Engineer: The target is ATPase AAA from Halococcus thailandensis: MLRTGRFSEKIEVPPPAADTRIALFDAHLSAPVDGIDPEAIGARTDGFVASDMANVAERSARKAMQRAKSETGSGEVTQQDVMEAVSEVDSGQ

The starting antibody Fv, numbered sequentially along each chain, is: VH: EVQLVQSGAEVKKPGESLNISCKASGYTFPYYWIAWVRQLPGKGLEWMGIIQPILEIIRYSPSFQGQVTISADKSISTAYLQWRSLKASDSAVYYCARLKSPLSAFDLWGRGTLVTVSS VL: QSVLTQPPSVSGAPGQRVTISCAGSSSNIGGGYSVYWYQQLPGTAPKLLIYGNNIRASGVPDRFSGSKSGTSASLAITGLQAEDEADYYCQSSDSSVPGSAVFGTGTKVTVL

A model of the two together, with the target as the first chain:
Amino acid sequence: MLRTGRFSEKIEVPPPAADTRIALFDAHLSAPVDGIDPEAIGARTDGFVASDMANVAERSARKAMQRAKSETGSGEVTQQDVMEAVSEVDSGQ
Amino acid sequence: EVQLVQSGAEVKKPGESLNISCKASGYTFPYYWIAWVRQLPGKGLEWMGIIQPILEIIRYSPSFQGQVTISADKSISTAYLQWRSLKASDSAVYYCARLKSPLSAFDLWGRGTLVTVSS
Amino acid sequence: QSVLTQPPSVSGAPGQRVTISCAGSSSNIGGGYSVYWYQQLPGTAPKLLIYGNNIRASGVPDRFSGSKSGTSASLAITGLQAEDEADYYCQSSDSSVPGSAVFGTGTKVTVL
Repeated sequence: MLRTGRFSEKIEVPPPAADTRIALFDAHLSAPVDGIDPEAIGARTDGFVASDMANVAERSARKAMQRAKSETGSGEVTQQDVMEAVSEVDSGQ
Repeated sequence: EVQLVQSGAEVKKPGESLNISCKASGYTFPYYWIAWVRQLPGKGLEWMGIIQPILEIIRYSPSFQGQVTISADKSISTAYLQWRSLKASDSAVYYCARLKSPLSAFDLWGRGTLVTVSS
Repeated sequence: QSVLTQPPSVSGAPGQRVTISCAGSSSNIGGGYSVYWYQQLPGTAPKLLIYGNNIRASGVPDRFSGSKSGTSASLAITGLQAEDEADYYCQSSDSSVPGSAVFGTGTKVTVL
């Protein structure tokens, strides 16, 4: 841990472990889901922080909502929606 | 090999406490949610509540809020269902089941724990 | 607590088709929530049969099929066999209790 000249103003927090990242994703996802594999989320999000996992959830829900508007399927979040969201967050930061 | 192993049958008296367990093996326990489901004799399935073991997010059915306590110990991959004071009407089979996320299927079930509460 | 309504029993001869209805409302099935089906053989735990309205779980024979329309869902069993004699439950979620599971009342399938 780095120590600065002021207590608590500079704290380095390690990225969350896979189990915590999956739980954060679940906590931020309010949309219905279908067939989401938590193992894939854990495996593909190494180094993601809490805000990244929230972003993945938000993007996933948006993709499902867009699909519902276009009449191509139900508004449920799919594994594909999640993996696309992960790729976007990972690469388009 | 992927399984939920529940603690054995219990015979109790009204007013006694009880803690029954559900031990996971063969998968990464903290990645998943665990639900508890009651089945009264000759009746259907009733959702009691759900827990996420890492953030300790617990949600109860309104019918069971305040009646039981759901908890987990991730260090031993185990979920628990607890009563402070059993009633005869608590006689039932209690199942634990796994979910990949809230609102998803119960894709893995324990064999159930028979609880008999009689005077 | 919300419930999904199923007929108490259905029956059929070996080889026949039976269907099990699952009637919900706008707060559950009609609200876009998925429908799941479980088989409970006598004296055993429930087993996932159908998820995502119409997708068979691993190892489930193709004579089982699910569908969803409006506020209701249906499970069909074609080519009915003796081992299909069991209790069947539909399940969904309900917006009135966030994060909840709502089970159907259950249907006993009898093979004549």

Analyst: Every structure and outcome here is a computed prediction, with no binding measurements behind it.

Engineer: What does heavy Y31→F + S101→F do?

Analyst: It is predicted to impair binding. Heavy Y31 rests against target A18, D19, I22, P38 and E39, while heavy S101 grazes target D26 and V33. The mutant cannot be placed reliably, so neither mutation can be singled out.

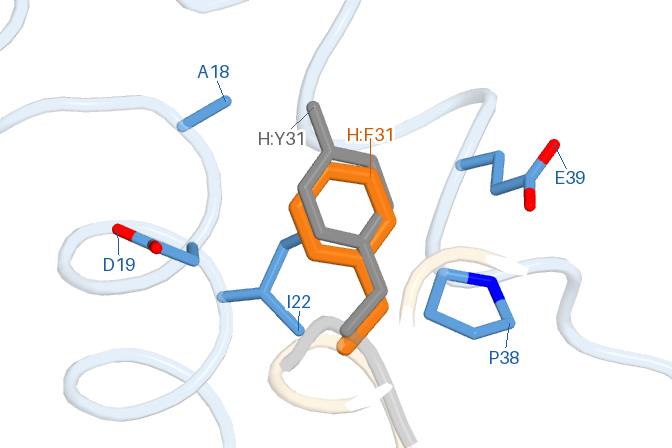
Heavy Y31→F beside target A18, D19, I22, P38 and E39, with the old side chain gray, the new one orange and target residues blue. Only one of the repeated predictions is pictured each time, with dashes for its possible hydrogen bonds; the discussion ignores those that don't recur across predictions.

Engineer: And heavy S101→F + light Y51→W?

Analyst: Predicted affinity decreases. Light Y51 only brushes target D34. Both replacements are bulkier and might crowd the interface, but the mutant's position is uncertain.

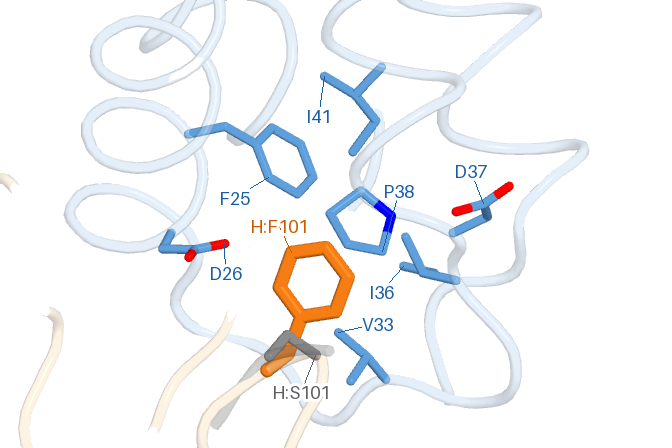
Heavy S101→F near target F25, D26, V33 and I36.

Engineer: What about heavy K100→Y + S101→K?

Analyst: That mutant is predicted to bind much worse. Heavy K100 originally lies against target P38. Moving the positive charge along the loop and adding a ring may disturb that fit, though the new contacts are unresolved.

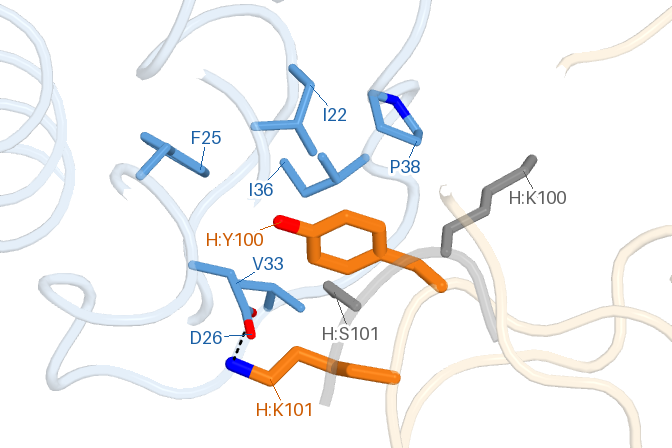
Heavy K100→Y + S101→K near target D26, V33 and P38.

Engineer: How does heavy Y31→F fare alone?

Analyst: It is predicted to bind worse, with no dependable placement. Only a hydroxyl is removed, which suggests that this group helps in the starting design.

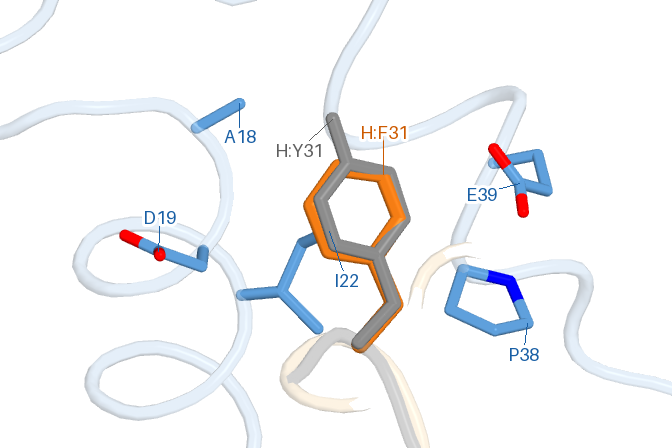
Heavy Y31→F among target A18, D19, I22, P38 and E39.

Engineer: Heavy Q52→H?

Analyst: Predicted affinity falls. Heavy Q52 touches target A23. A rigid ring may fit there less readily than a flexible amide, but there is no reliable geometry to check.

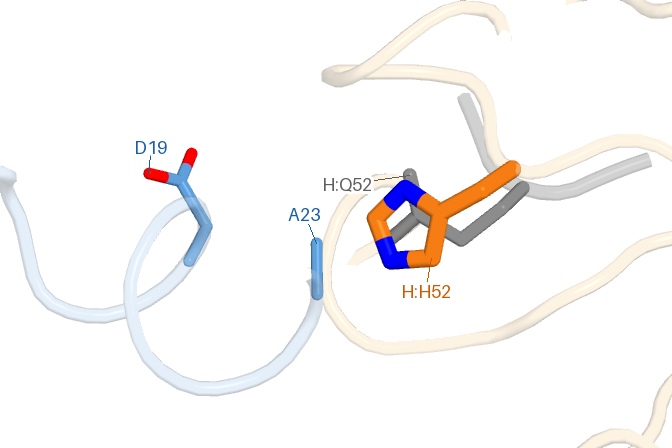
Heavy Q52→H beside target D19 and A23.

Engineer: What happens with heavy Y31→Q + I54→L?

Analyst: The pair is predicted to impair binding severely. Glutamine removes a broadly contacting ring, and leucine reshapes the side chain meeting target D19 and T20. Either could matter, and the mutant's own contacts are uncertain.

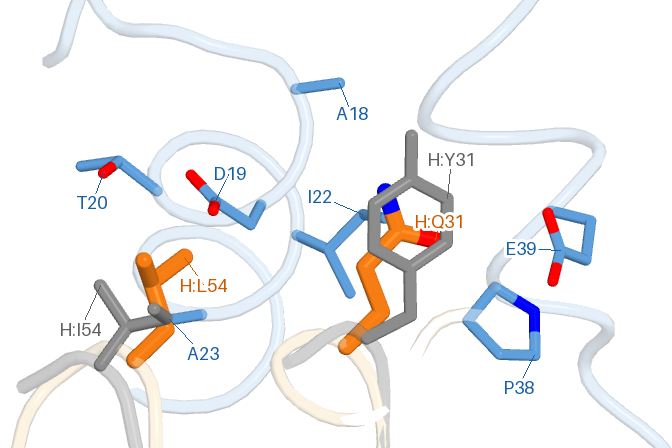
Heavy Y31→Q + I54→L overlaid on the earlier pose, near target D19, T20, I22 and P38.

Engineer: And heavy Y32→D?

Analyst: Predicted affinity drops sharply. Heavy Y32 leans on target P38 and hydrogen-bonds to target E39. No clear binding mode emerges, but losing the ring and putting a negative charge near that glutamate are both plausible costs.

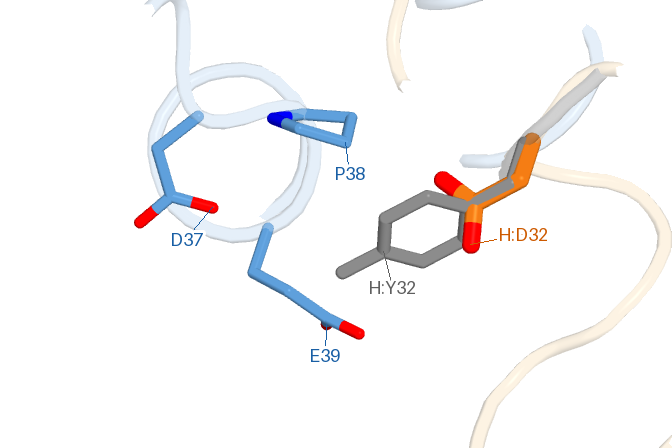
Heavy Y32→D overlaid on the earlier pose, beside target D37, P38 and E39.

Engineer: What about heavy Y31→Q + W33→G?

Analyst: It is predicted to bind worse. Heavy W33 lies against target D26 and hydrogen-bonds to it, and glycine has no side chain to do either. Removing both aromatics probably costs contact surface, although the resulting arrangement is unclear.

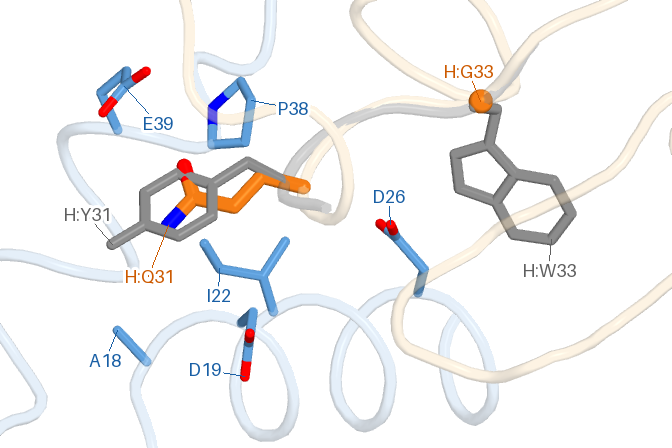
Heavy Y31→Q + W33→G overlaid on the earlier pose, near target D19, I22, D26 and P38.

Engineer: Light G52→V?

Analyst: This is predicted to impair binding, so the starting design remains the running best. Light G52 just reaches target D34. Valine branches close to the backbone, which this loop may tolerate poorly, but the modelled complex is too uncertain to say.

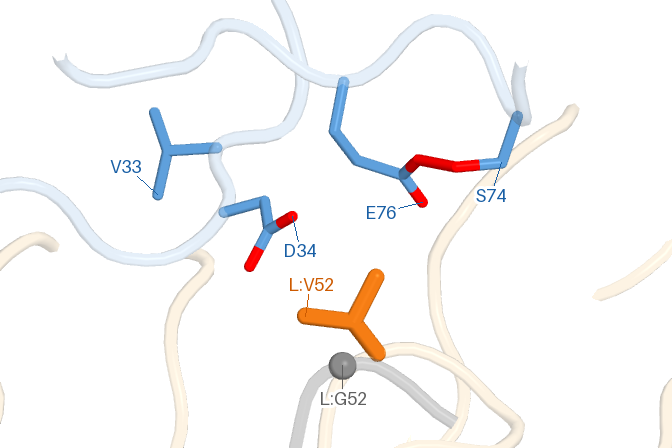
Light G52→V near target V33, D34, S74 and E76.

Engineer: How about heavy P30→T + Y31→F?

Analyst: Predicted affinity increases greatly, making this the running best. Where heavy P30 simply touched target D19, threonine also hydrogen-bonds to it, a natural pairing of hydroxyl and carboxylate. Heavy F31 keeps the tyrosine's neighbours, while heavy I54 loses target T20. Since heavy Y31→F alone is unfavorable, threonine appears to make the difference, at least alongside phenylalanine.

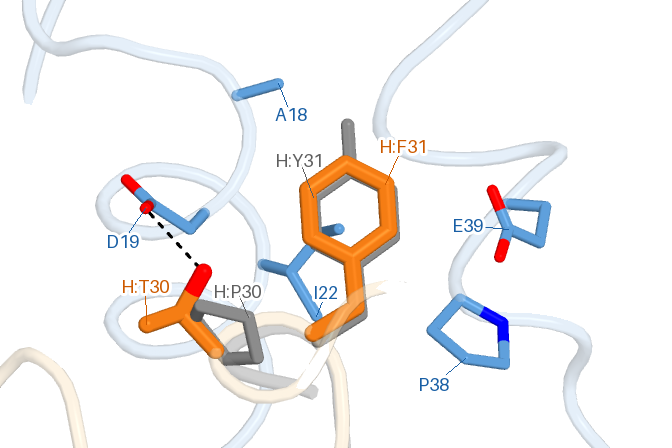
Heavy P30→T + Y31→F beside target A18, D19, I22, P38 and E39.

Engineer: From there, what does heavy L103→P do?

Analyst: It is predicted to improve binding and is carried forward. Its glancing contacts shift from target A31, P32 and V33 to V33, D34 and G35. Heavy K100 now reaches target G35, and heavy S101 hydrogen-bonds to target D26, though heavy P102 loses that aspartate. Proline restricts the backbone, so it may help by positioning its neighbours.

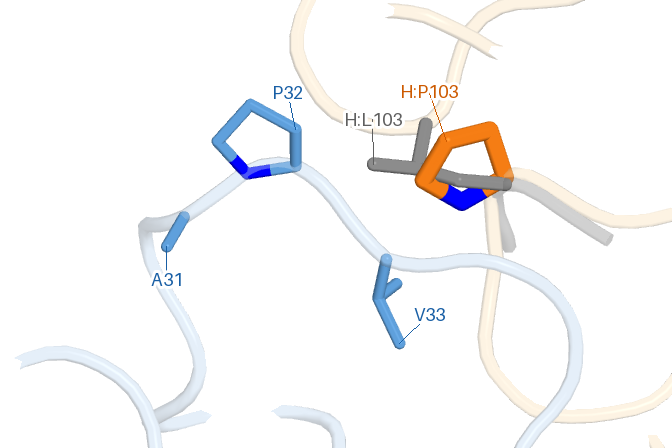
Heavy L103→P near target A31, P32 and V33.

Engineer: And light Y36→R + G52→L?

Analyst: The mutant is predicted to bind better and becomes the running best. Light Y36 touched and hydrogen-bonded to target D34. The positively charged arginine forms a salt bridge there and hydrogen-bonds to the backbone of target V33. Light L52 keeps glycine's backbone hydrogen bond to target D34 and adds packing against target D34 and E76.

Heavy S104 and A105 gain hydrogen bonds to target G35 and D34 respectively, and heavy P102 regains target D26, while light S34 loses its hydrogen bonds to target E76. Enclosing target D34 more fully may explain the gain, but neither mutation can take sole credit.

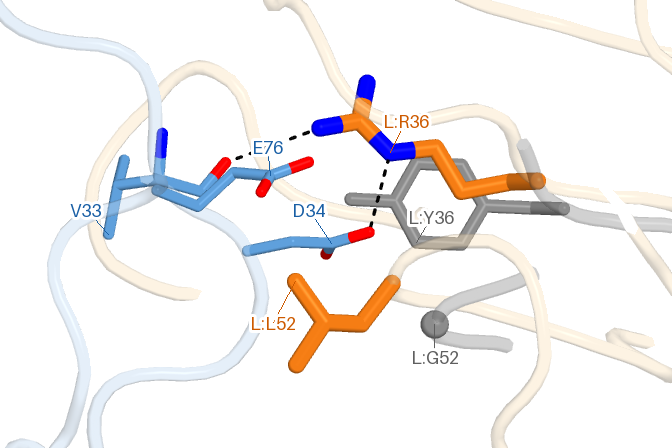
Light Y36→R + G52→L beside target V33, D34 and E76.

Engineer: What about heavy R59→F + light L52→H?

Analyst: Predicted affinity decreases. Heavy R59 skims target D26 and A27, whereas phenylalanine makes no lasting contact. Light H52 adds hydrogen bonds to target D34 but leaves target E76, where light S34 trades packing for hydrogen bonds. Heavy P102 loses target D26, and heavy S104 its bond to target G35. The added bonds apparently do not repay these losses.

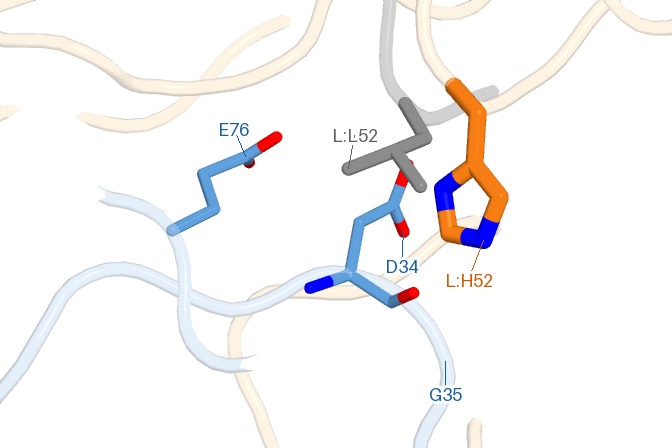
Light L52→H near target D34, G35 and E76.

Engineer: Heavy L55→W + light S34→F?

Analyst: That is predicted to bind far worse. Heavy L55 nestles against target A23 and L24, while light S34 hydrogen-bonds to target D34 and touches target E76. Large rings may overfill either site, though the mutant has no trustworthy placement.

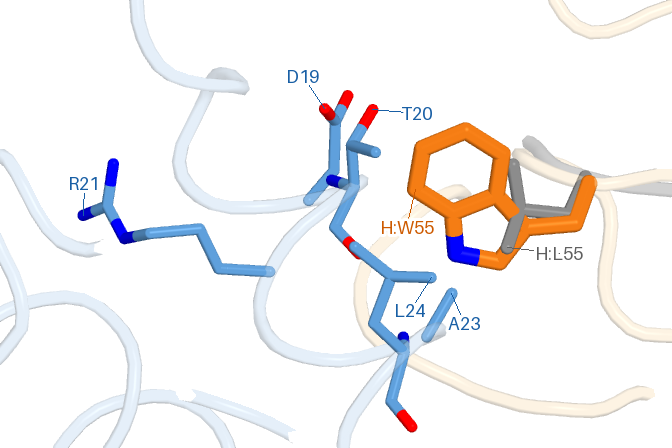
Heavy L55→W overlaid on the earlier pose, near target T20, A23 and L24.

Engineer: How does light Y33→W + R36→K fare?

Analyst: Predicted affinity falls steeply. Tryptophan still meets target P32. Lysine keeps the salt bridge to target D34, but lacks arginine's packing there and its bond to the backbone of target V33. Heavy S101 and P102 also lose their hold on target D26, and heavy S104 on target G35. Charge alone may be insufficient, though the tryptophan could share the blame.

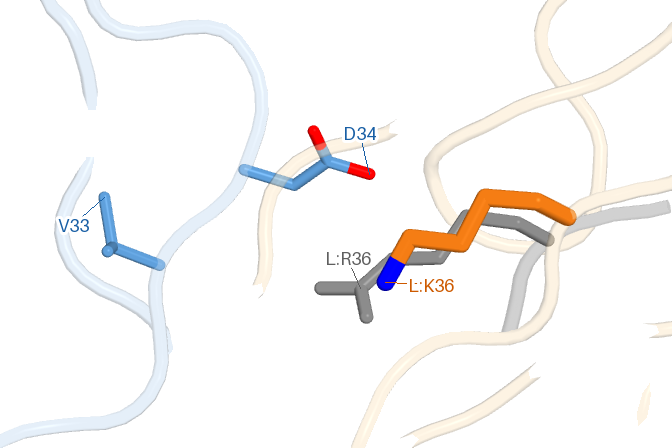
Light R36→K beside target V33 and D34.

Engineer: And heavy F31→L + light Y51→T?

Analyst: Together they are predicted to impair binding greatly. Heavy L31 retains target D19 and P38 but gives up A18, I22 and E39. Light T51 replaces packing against target D34 with a hydrogen bond. Light S34 again trades packing for hydrogen bonds at target E76, and the heavy P102 and S104 contacts lapse. The smaller side chains probably cover too little surface.

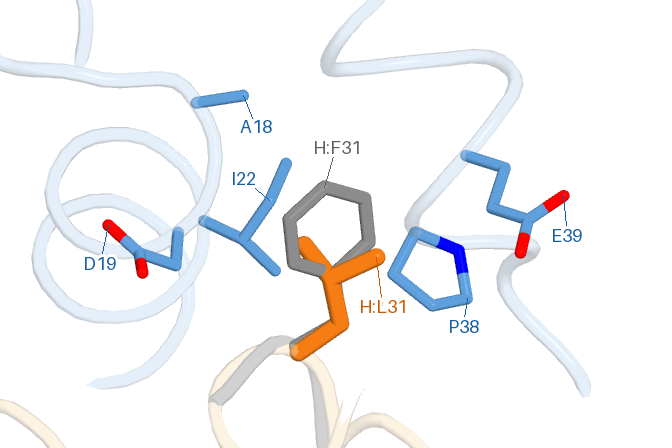
Heavy F31→L among target A18, D19, I22, P38 and E39.

Engineer: What does light G32→K do?

Analyst: It is predicted to bind worse. Glycine and lysine both merely graze the target around P32 and E76, so local contacts explain little. Hydrogen bonds return from heavy Y32 to target E39 and from light S34 to target E76, but that serine's packing there and the heavy P102 and S104 contacts disappear, suggesting a wider shift.

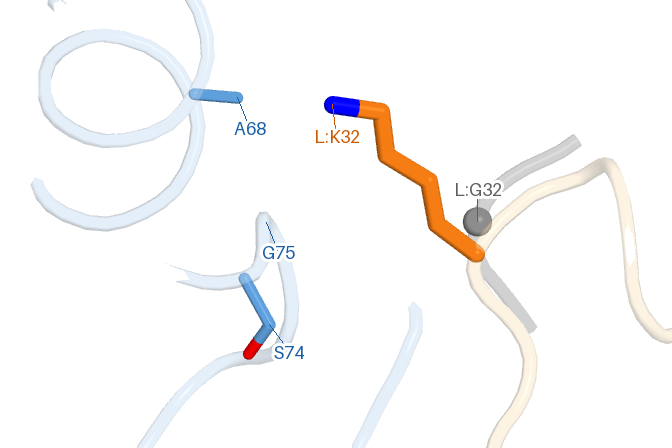
Light G32→K near target A68, S74 and G75.

Engineer: Which design is best overall?

Analyst: The one carrying heavy P30→T + Y31→F + L103→P and light Y36→R + G52→L, which is predicted to bind far better than the start, with a confidently modelled interface: VH: EVQLVQSGAEVKKPGESLNISCKASGYTFTFYWIAWVRQLPGKGLEWMGIIQPILEIIRYSPSFQGQVTISADKSISTAYLQWRSLKASDSAVYYCARLKSPPSAFDLWGRGTLVTVSS VL: QSVLTQPPSVSGAPGQRVTISCAGSSSNIGGGYSVRWYQQLPGTAPKLLIYLNNIRASGVPDRFSGSKSGTSASLAITGLQAEDEADYYCQSSDSSVPGSAVFGTGTKVTVL

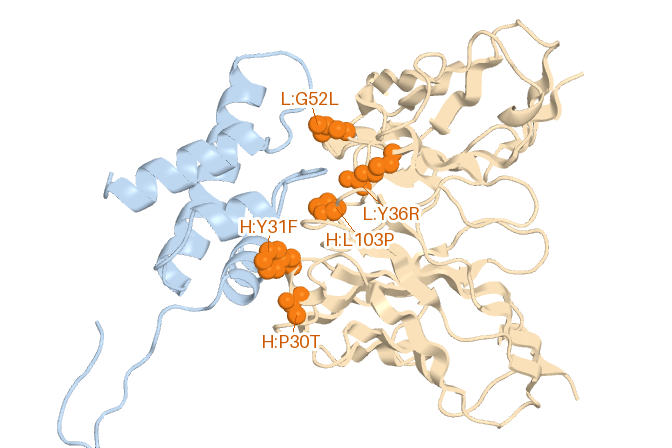
The final complex, with the target pale blue, the binder pale orange and side chains that differ from the start as orange spheres.

Engineer: What does this target want from a binder?

Analyst: The predictions favor surrounding its aspartates with both polar partners and close packing. That means a hydroxyl at heavy 30 for target D19, heavy W33 and S101 for target D26, and light R36 with L52 for target D34. They also favor aromatics at heavy 31 and 32 around target P38, and proline at heavy 103, where it may shape the loop.

They disfavor an acid at heavy 32, histidine at heavy 52, valine at light 52 and lysine at light 32. Paired mutations also caution against bulk at heavy 55, heavy 101 or light 34, and against lysine at light 36. Hydrogen bonds from light S34 to target E76 appear a poor trade when the heavy chain's contacts with target D26 and G35 slip.